This site on a helicase-associated domain-containing protein poses a problem of mixed chemistry. Arginine-rich helices lie beside acidic side chains, with hydrophobic residues scattered among them, so a binder has to cover nonpolar surface while accommodating charges of both signs.

Target sequence: MHPGQLTLLAQLGRDPVPAPGSQAGGQLPARERAFRRGLAAARFFLEREGHLDVPQRHIETLDDGDHVRLGQWLSNVRRRRSALSPQRQEALAELGL

Starting nanobody (VHH): QVQLQESGGGLVQAGGSLRLSCATSTHFGFFILRAWFRQAPGKEREFVAVLNILDDETDYANSVKNRFTISRDNAKNTVYLQMNSLKPEDTAVYYCAASWGLKLKREADYYDNWGQGTQVTVSS

Predicted complex (target, then binder):
């Protein structure tokens, strides 16, 4: 374990950056966690409301008490749809997006 | 339509080991909670183990603690159940399940995505 690597990344104000395709064990990269939390929030809203016409400023509270800015998240993924991986695009399509 | 697929079940002697796998299609690899349940003949389906893939938090039924381990391989969108020191009472159909929730839950009703199941038989 190299404490210096974590200290350097903290000094840069960023989460540790994993090598592409090599993240295993422990916490997933922040970008991946954010996408998965966004999907979860969207699914909970959809199940509750029956649609994904989410107000821009809507915040969805997940069942662990954490908050997702769902309106902004949806606006972002709709705008950036074609730049997402095929797997992420398919996940959005399953939601009806 | 089933999007979770278990494998690795079979017949094993008491004291033996098996590793079950639960593979998902690409988009179902985004579920956060992944769990194993089991159902023996004449019994209710019971919780075995759950993993939150974001942070690797886990919970285990008391009857399997220290014998079973749930784990993941993100590159393969696969969750495993390593079962050691198997006993005849572990004989059951094992199901993997998934949820979009983030709180570790033992209740089967919390999970709305299930595999077809794989038989594990532990002989004396």
């Amino acid at each position: 374990m190299h404490p210096g690597q974590l200290t350097l990344l903290a000094q840069l104000g960023r989460d540790p950056v994993p090598a592409p395709g090599s993240q295993a064990g422990g916490q997933l990269p922040a970008r991946e966690r954010a996408f998965r939390r966004g999907l979860a929030a969207a699914r909970f809203f959809l199940e509750r409301e029956g649609h994904l016409d989410v107000p821009q400023r809507h915040i969805e509270t997940l069942d662990d008490g954490d908050h997702v800015r769902l309106g902004q998240w949806l606006s972002n993924v709709r705008r950036r749809r074609s730049a997402l991986s095929p797997q992420r695009q398919e996940a959005l399509a399953e939601l009806g997006l | 339509q089933v999007q979770l697929q278990e494998s690795g079940g079979g017949l094993v002697q008491a004291g033996g080991s098996l590793r079950l796998s639960c593979a998902t299609s690409t988009h179902f690899g985004f579920f956060i909670l992944r769990a194993w349940f089991r159902q023996a003949p004449g019994k209710e389906r019971e919780f075995v183990a759950v993993l939150n893939i974001l942070d690797d938090e886990t919970d285990y039924a008391n009857s399997v603690k220290n014998r079973f381990t749930i784990s993941r391989d993100n590159a393969k969108n696969t969750v495993y159940l390593q079962m050691n020191s198997l006993k005849p009472e572990d004989t059951a159909v094992y199901y993997c399940a998934a949820s979009w929730g983030l709180k570790l839950k033992r209740e089967a009703d919390y999970y709305d995505n299930w595999g077809q199941g794989t038989q594990v038989t532990v002989s004396s």

All structures and binding effects described here are computed, and none has been measured. Numbering runs sequentially along each chain, not by an antibody scheme, and residues belong to the nanobody unless marked as the target's.

## Mutant 1

What does Leu54Val + Asp56Ser + Lys103Arg do? In CDR2, Leu54 contacts target Leu28, Arg33, Arg36 and Arg37, and Asp56 touches target Gly26. In CDR3, Lys103 meets target Asp63.

Result: Computed binding goes down. Ser56 and Arg103 form hydrogen bonds, but Val54 no longer reaches target Arg37 and Ile53 leaves target Arg36. Reduced coverage of the arginines may be the cost.

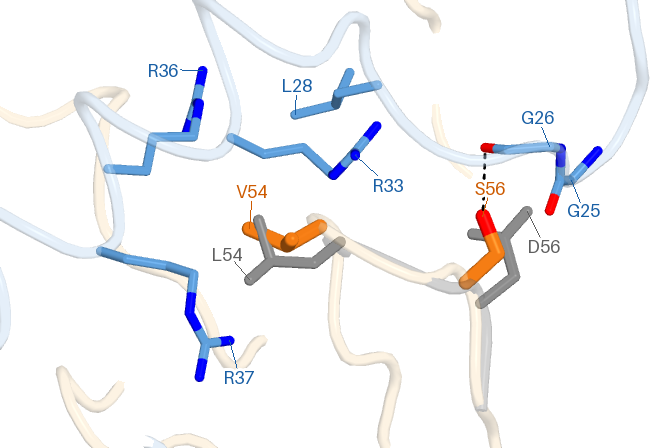
Leu54Val and Asp56Ser near target Gly26, Arg33, Arg36 and Arg37, with old side chains gray, new ones orange and target residues blue. In every panel, a dashed line is a polar contact in that particular model; the discussion ignores those that don't recur across predictions.

## Mutant 2

Phe28 in CDR1 rests against target Glu94. How does Phe28Thr fare?

Result: The modelled interaction gets weaker. Threonine hardly reaches the glutamate, suggesting that the ring supplies useful contact in this pose.

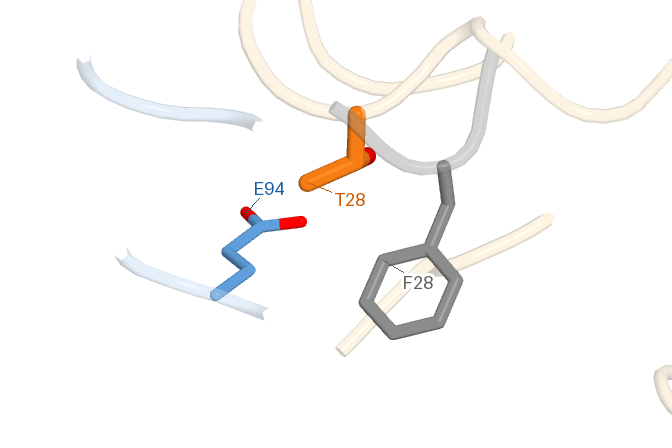
Phe28Thr beside target Glu94.

## Mutant 3

Gly101 in CDR3 only grazes target Phe44 and Asp63. What follows from Gly101Arg?

Result: Computed binding goes up, and this becomes the baseline. Arg101 forms a salt bridge with target Glu47, and the pose shifts, bringing Phe31 against target Arg43. The charge pair probably helps offset the loss of backbone hydrogen bonds from Phe30 and Leu54.

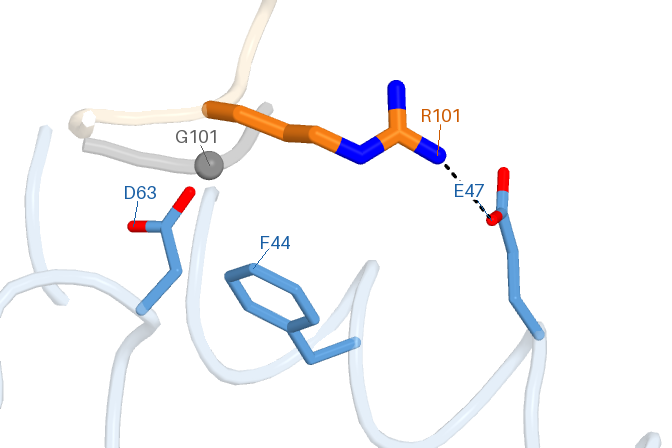
Gly101Arg with target Phe44, Glu47 and Asp63.

## Mutant 4

Leu102 lies against target Leu62 and Asp64 and makes a backbone hydrogen bond to target Asp63. What is the effect of Leu102Gly?

Result: The mutation is predicted to weaken binding greatly. Both the packing and the hydrogen bond fade, perhaps because glycine leaves CDR3 too flexible to hold against this acidic loop.

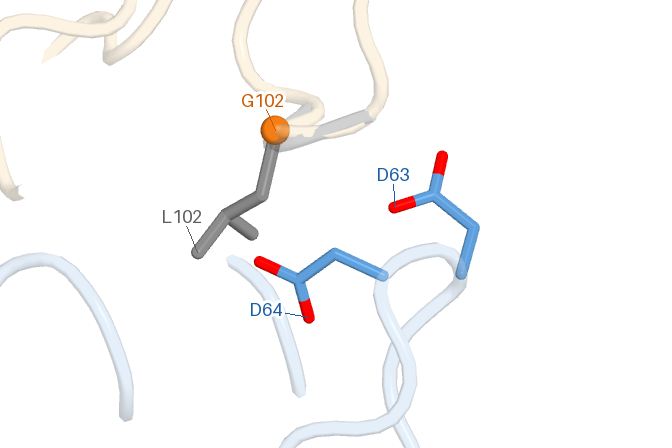
Leu102Gly near target Asp63 and Asp64, with the old binder laid onto the new pose.

## Mutant 5

How does Phe28Thr + Asp55Glu + Leu102Ala compare? Phe28 now lacks a steady contact, Asp55 in CDR2 brushes target Gln27, and Leu102 lies along target Leu62 to Asp64.

Result: This mutant is superior by the score, and all three mutations enter the baseline. In a shifted pose, the longer Glu55 forms a salt bridge with target Arg37, while Ala102 keeps the backbone bond that glycine lost. Position 28 apparently has little left to lose. The new bridge is a plausible contributor, though its effect is not isolated.

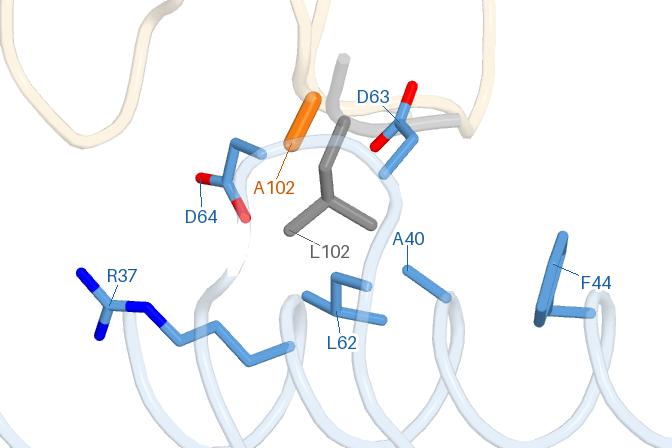
Leu102Ala near target Leu62, Asp63 and Asp64.

## Mutant 6

Gly29 in CDR1 skims target Arg36, Asp56 touches target Gln23, and Lys103 contacts target Asp63 and Asp64. What happens with Gly29Met + Asp56Glu + Lys103Leu?

Result: Computed binding drops sharply. Met29 takes over target Phe35, Arg36 and Gln87 from Phe30, which moves to target Glu94 and Leu95. Displacing the ring is a likely cause. Leu103 keeps the lysine's contacts but removes a positive charge beside the aspartates.

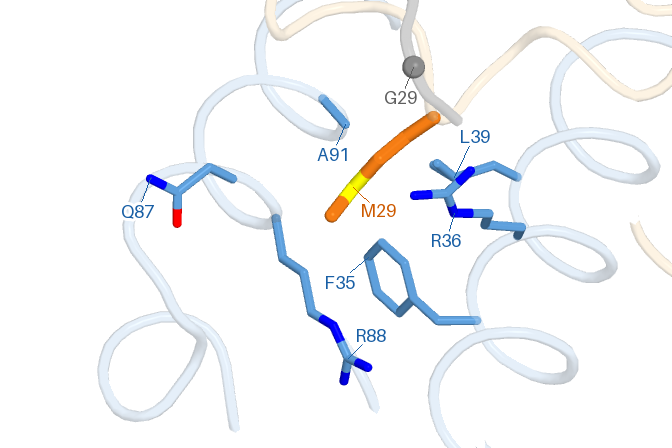
Gly29Met among target Phe35, Arg36, Leu39, Gln87 and Arg88.

## Mutant 7

Lys105 in CDR3 has no lasting contact with the target. What does Lys105Arg do?

Result: Predicted binding is essentially unchanged, and the baseline stays. Arginine keeps the charge and likewise finds no partner.

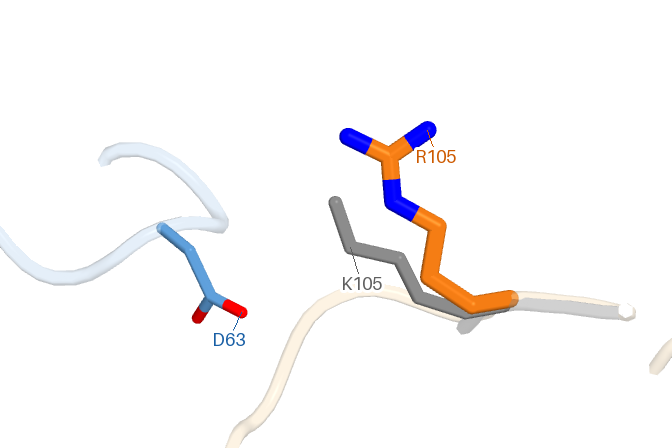
Lys105Arg, shown with target Asp63.

## Mutant 8

Ile53 in CDR2 leans on target Leu28, while Ala102 and Lys103 engage target Asp63 and Asp64. How does Ile53Leu + Ala102Val + Lys103Arg perform?

Result: It is inferior by the score. Val102 adds contact with target Leu62, but Leu53 loosens from target Leu28 and Arg103 loses target Asp64. These losses may outweigh the gain.

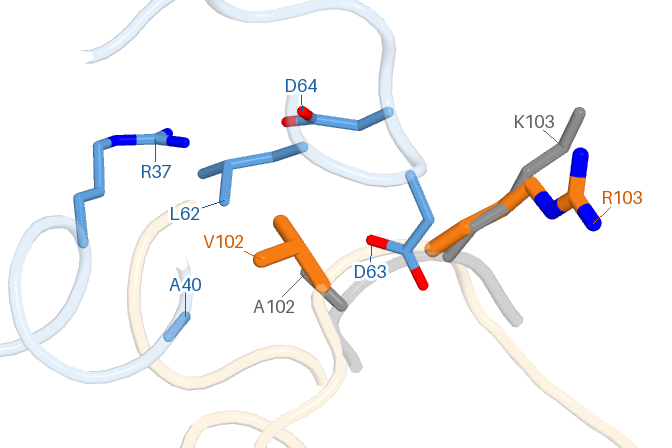
Ala102Val and Lys103Arg near target Leu62, Asp63 and Asp64.

## Mutant 9

With Ile53 on target Leu28 and Asp56 on target Gln23, what comes of Ile53Leu + Asp56Asn?

Result: Computed binding stays about level, so the baseline is retained. Both new residues make only glancing contacts, which suggests that neither original contact is essential.

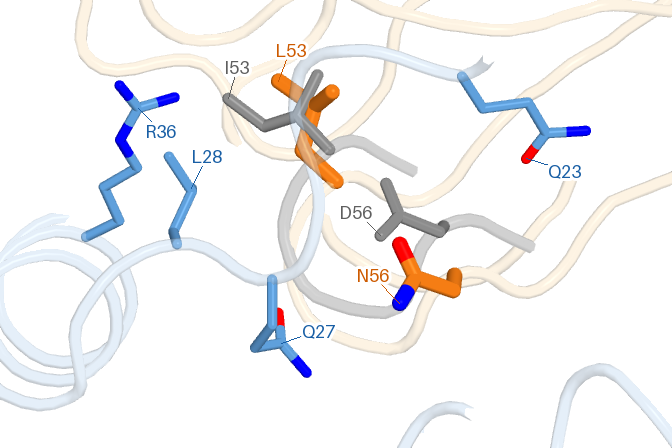
Asp56Asn and Ile53Leu with target Gln23, Gln27, Leu28 and Arg36.

## Mutant 10

In CDR1, Phe31 now just brushes target Arg43, and Ile32 grazes target Arg36 and Ala40. What does Phe31Leu + Ile32Ser change?

Result: The modelled interaction gets much weaker. Neither new residue holds a contact, and Ile53 and Leu54 lose packing against target Leu28 and Arg33, respectively. The original pair may support the shape of the binding loops.

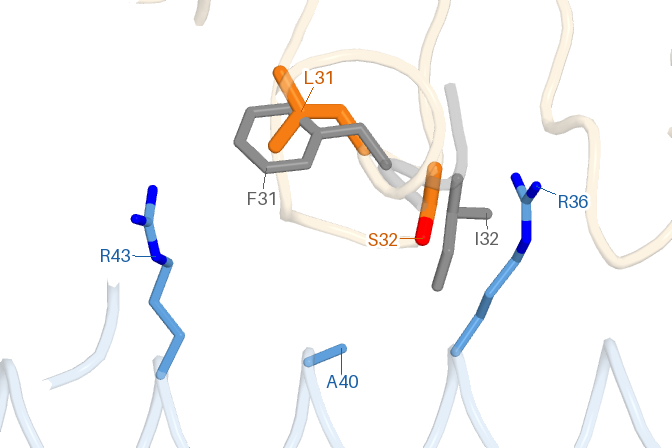
Ile32Ser and Phe31Leu near target Arg36, Ala40 and Arg43.

## Mutant 11

Leu51 in CDR2 scarcely meets target Gln23, and Ala102 sits against target Asp63 and Asp64. How does Leu51Tyr + Ala102Ile fare?

Result: Computed binding falls steeply. Ile102 reaches target Leu62, but Leu54 and framework Arg72 lose backbone hydrogen bonds to the target loop carrying Gln23, Ala24 and Gln27. Added bulk at either position may disturb the fit.

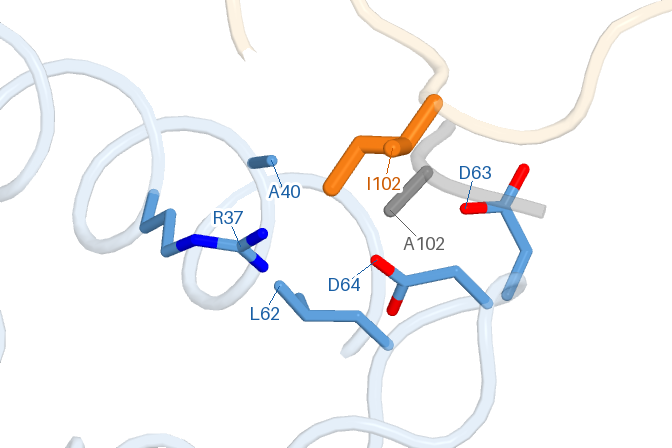
Ala102Ile beside target Leu62, Asp63 and Asp64.

## Mutant 12

What about Ile53Leu + Asp56Gly + Ala102Leu? The old side chains touch target Leu28, Gln23 and Asp64, respectively.

Result: The combination is predicted to weaken binding. Leu102 picks up target Leu62, but the pose shifts and Phe30 parts from target Gln87 and Arg88. A local gain seems to come at the expense of CDR1.

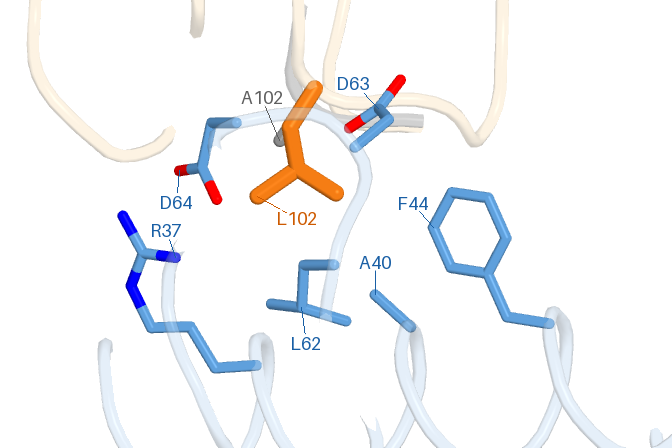
Ala102Leu near target Phe44, Leu62, Asp63 and Asp64.

## Mutant 13

Arg101 pairs with target Glu47, while Asp56 and Ala102 touch target Gln23 and Asp64, respectively. What follows from Asp56Gly + Arg101Leu + Ala102Leu?

Result: The modelled interaction weakens. Leu101 settles against target Phe44 and Asp63, and Leu102 gains contacts as the pose moves. The extra nonpolar packing may not compensate for the missing charge.

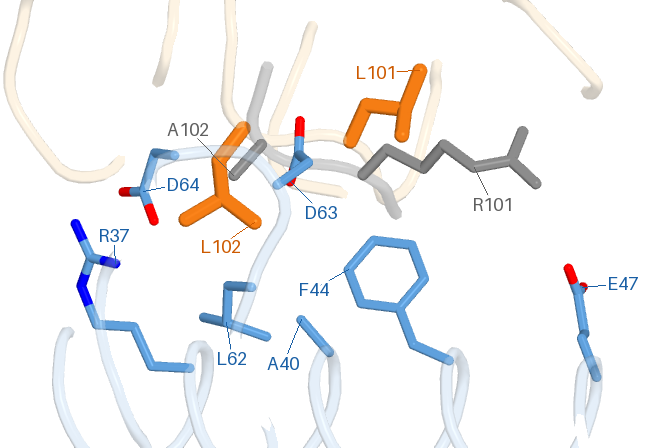
Ala102Leu and Arg101Leu with target Phe44, Glu47, Leu62 and Asp63.

## Mutant 14

Phe30 nestles among target Phe35, Arg36, Leu39, Gln87, Arg88 and Ala91. Glu55 pairs with target Arg37, and Asp56 touches target Gln23. What does Phe30Leu + Glu55Gln + Asp56Asn do?

Result: Computed binding goes down. Leu30 occupies the same patch but misses target Ala91, and neutral Gln55 cannot form the salt bridge. Since Asp56Asn is tolerated in mutant 9, these two losses are the likelier causes.

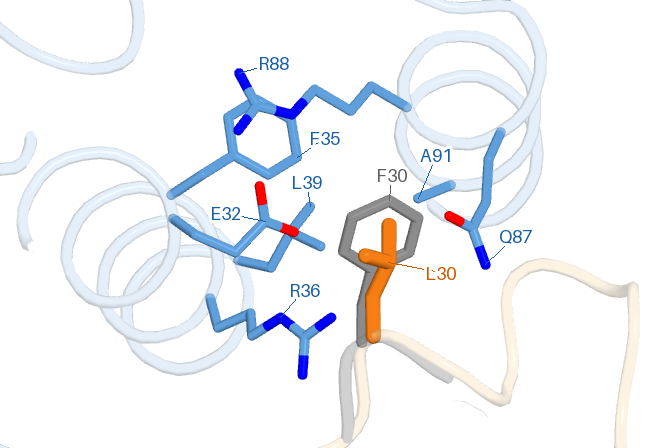
Phe30Leu among target Phe35, Arg36, Leu39, Gln87, Arg88 and Ala91.

## Mutant 15

Phe31 lightly touches target Arg43, as Ile32 does target Arg36 and Ala40. How does Phe31Tyr + Ile32Arg compare?

Result: It is far inferior by the score. The nanobody cannot be placed reliably, so contacts offer no explanation. Repulsion between Arg32 and the target's arginines is one possibility, and disturbed loop shape is another.

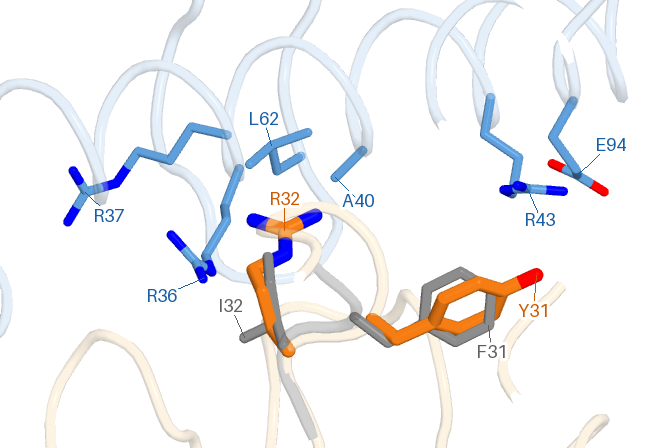
Ile32Arg and Phe31Tyr laid onto the earlier design's pose, near target Arg36, Ala40 and Arg43.

## Mutant 16

Phe30 fills the patch around target Phe35 and Leu39, and Glu55 bridges to target Arg37. What is the effect of Phe30Asn + Glu55Tyr?

Result: A large loss of binding is predicted. The pose shifts, Asn30 makes only faint contacts, and Tyr55 trades the salt bridge for a hydrogen bond to target Asp66. A small polar residue probably replaces the ring less well than leucine does, although both mutations may contribute.

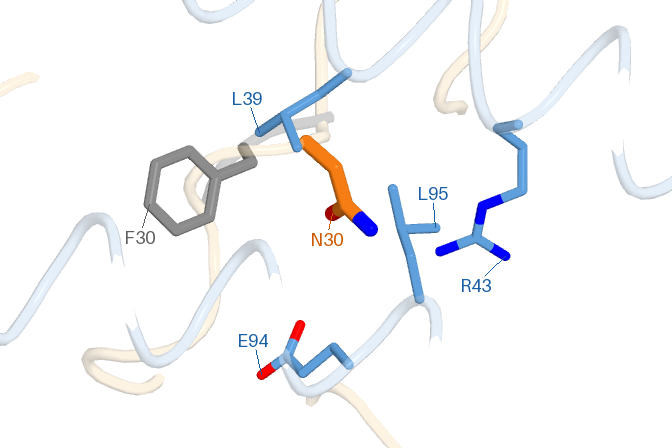
Phe30Asn near target Leu39, Arg43, Glu94 and Leu95, with the old binder laid onto the new pose.

## Mutant 17

Neither Ser99 nor Lys105 in CDR3 holds a contact with the target. What happens with Ser99Asp + Lys105Arg?

Result: The modelled interaction gets stronger, and both mutations are kept. Neither new residue engages the target steadily, but in CDR1 Thr26 meets target Gln87, His27 hydrogen-bonds to target Glu94, and Gly29 regains a backbone bond to target Arg36. Lys105Arg alone is neutral, which points to an indirect effect of Asp99, by itself or with Arg105.

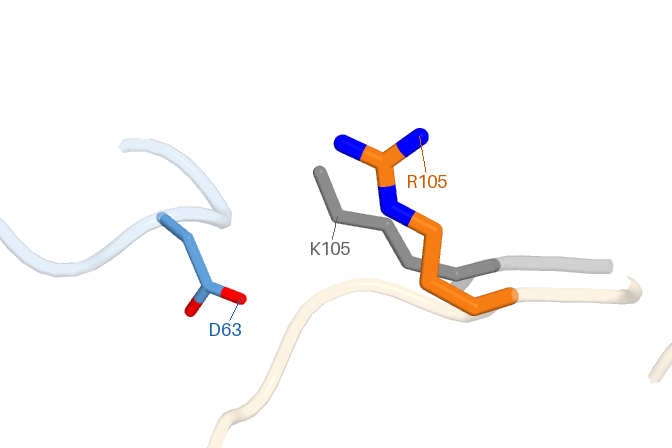
Lys105Arg, shown with target Asp63.

## What does this target want from a binder?

The best design carries Phe28Thr + Asp55Glu + Ser99Asp + Gly101Arg + Leu102Ala + Lys105Arg. Its interface is confidently modelled, and its predicted binding is far stronger than that of the start.

Final sequence: QVQLQESGGGLVQAGGSLRLSCATSTHTGFFILRAWFRQAPGKEREFVAVLNILEDETDYANSVKNRFTISRDNAKNTVYLQMNSLKPEDTAVYYCAADWRAKLRREADYYDNWGQGTQVTVSS

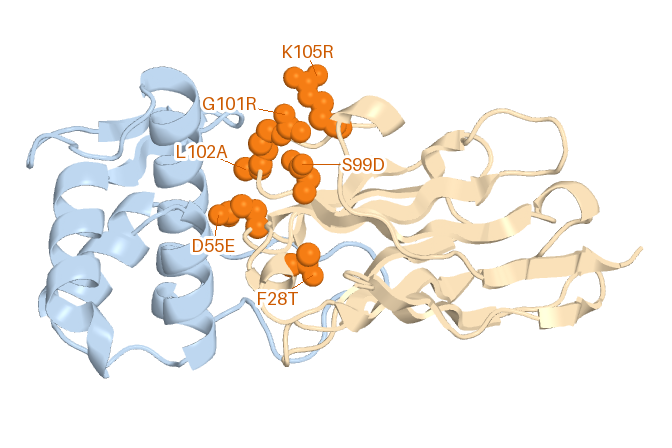
The whole final complex, with the target pale blue, the binder pale orange and side chains that differ from the start as orange spheres.

The predictions favor a large hydrophobic ring at position 30, set among target Phe35, Leu39 and Ala91, with Gly29 leaving it room. Leu54 covers target Arg33, Arg36 and Arg37. Trp100, which is never mutated, covers target Ala40, Arg43 and Phe44.

Around this packing, they favor complementary charges: glutamate at 55 for target Arg37, and arginine at 101. The latter first pairs with target Glu47, although in the final model it rests on target Phe44. Positions 102 and 103 hold target Asp63 through backbone hydrogen bonds, and alanine appears sufficient at 102. Mutants that enlarge it again all fare worse, though each also carries other mutations.

The predictions argue against glycine at 102, bulk at 29, a small polar residue at 30, and replacing Phe31 and Ile32 together. Of these, only the glycine is tested as a single mutation. Positions 31, 32 and 99 suggest that residues with little direct contact can still matter to the loops that carry the interface.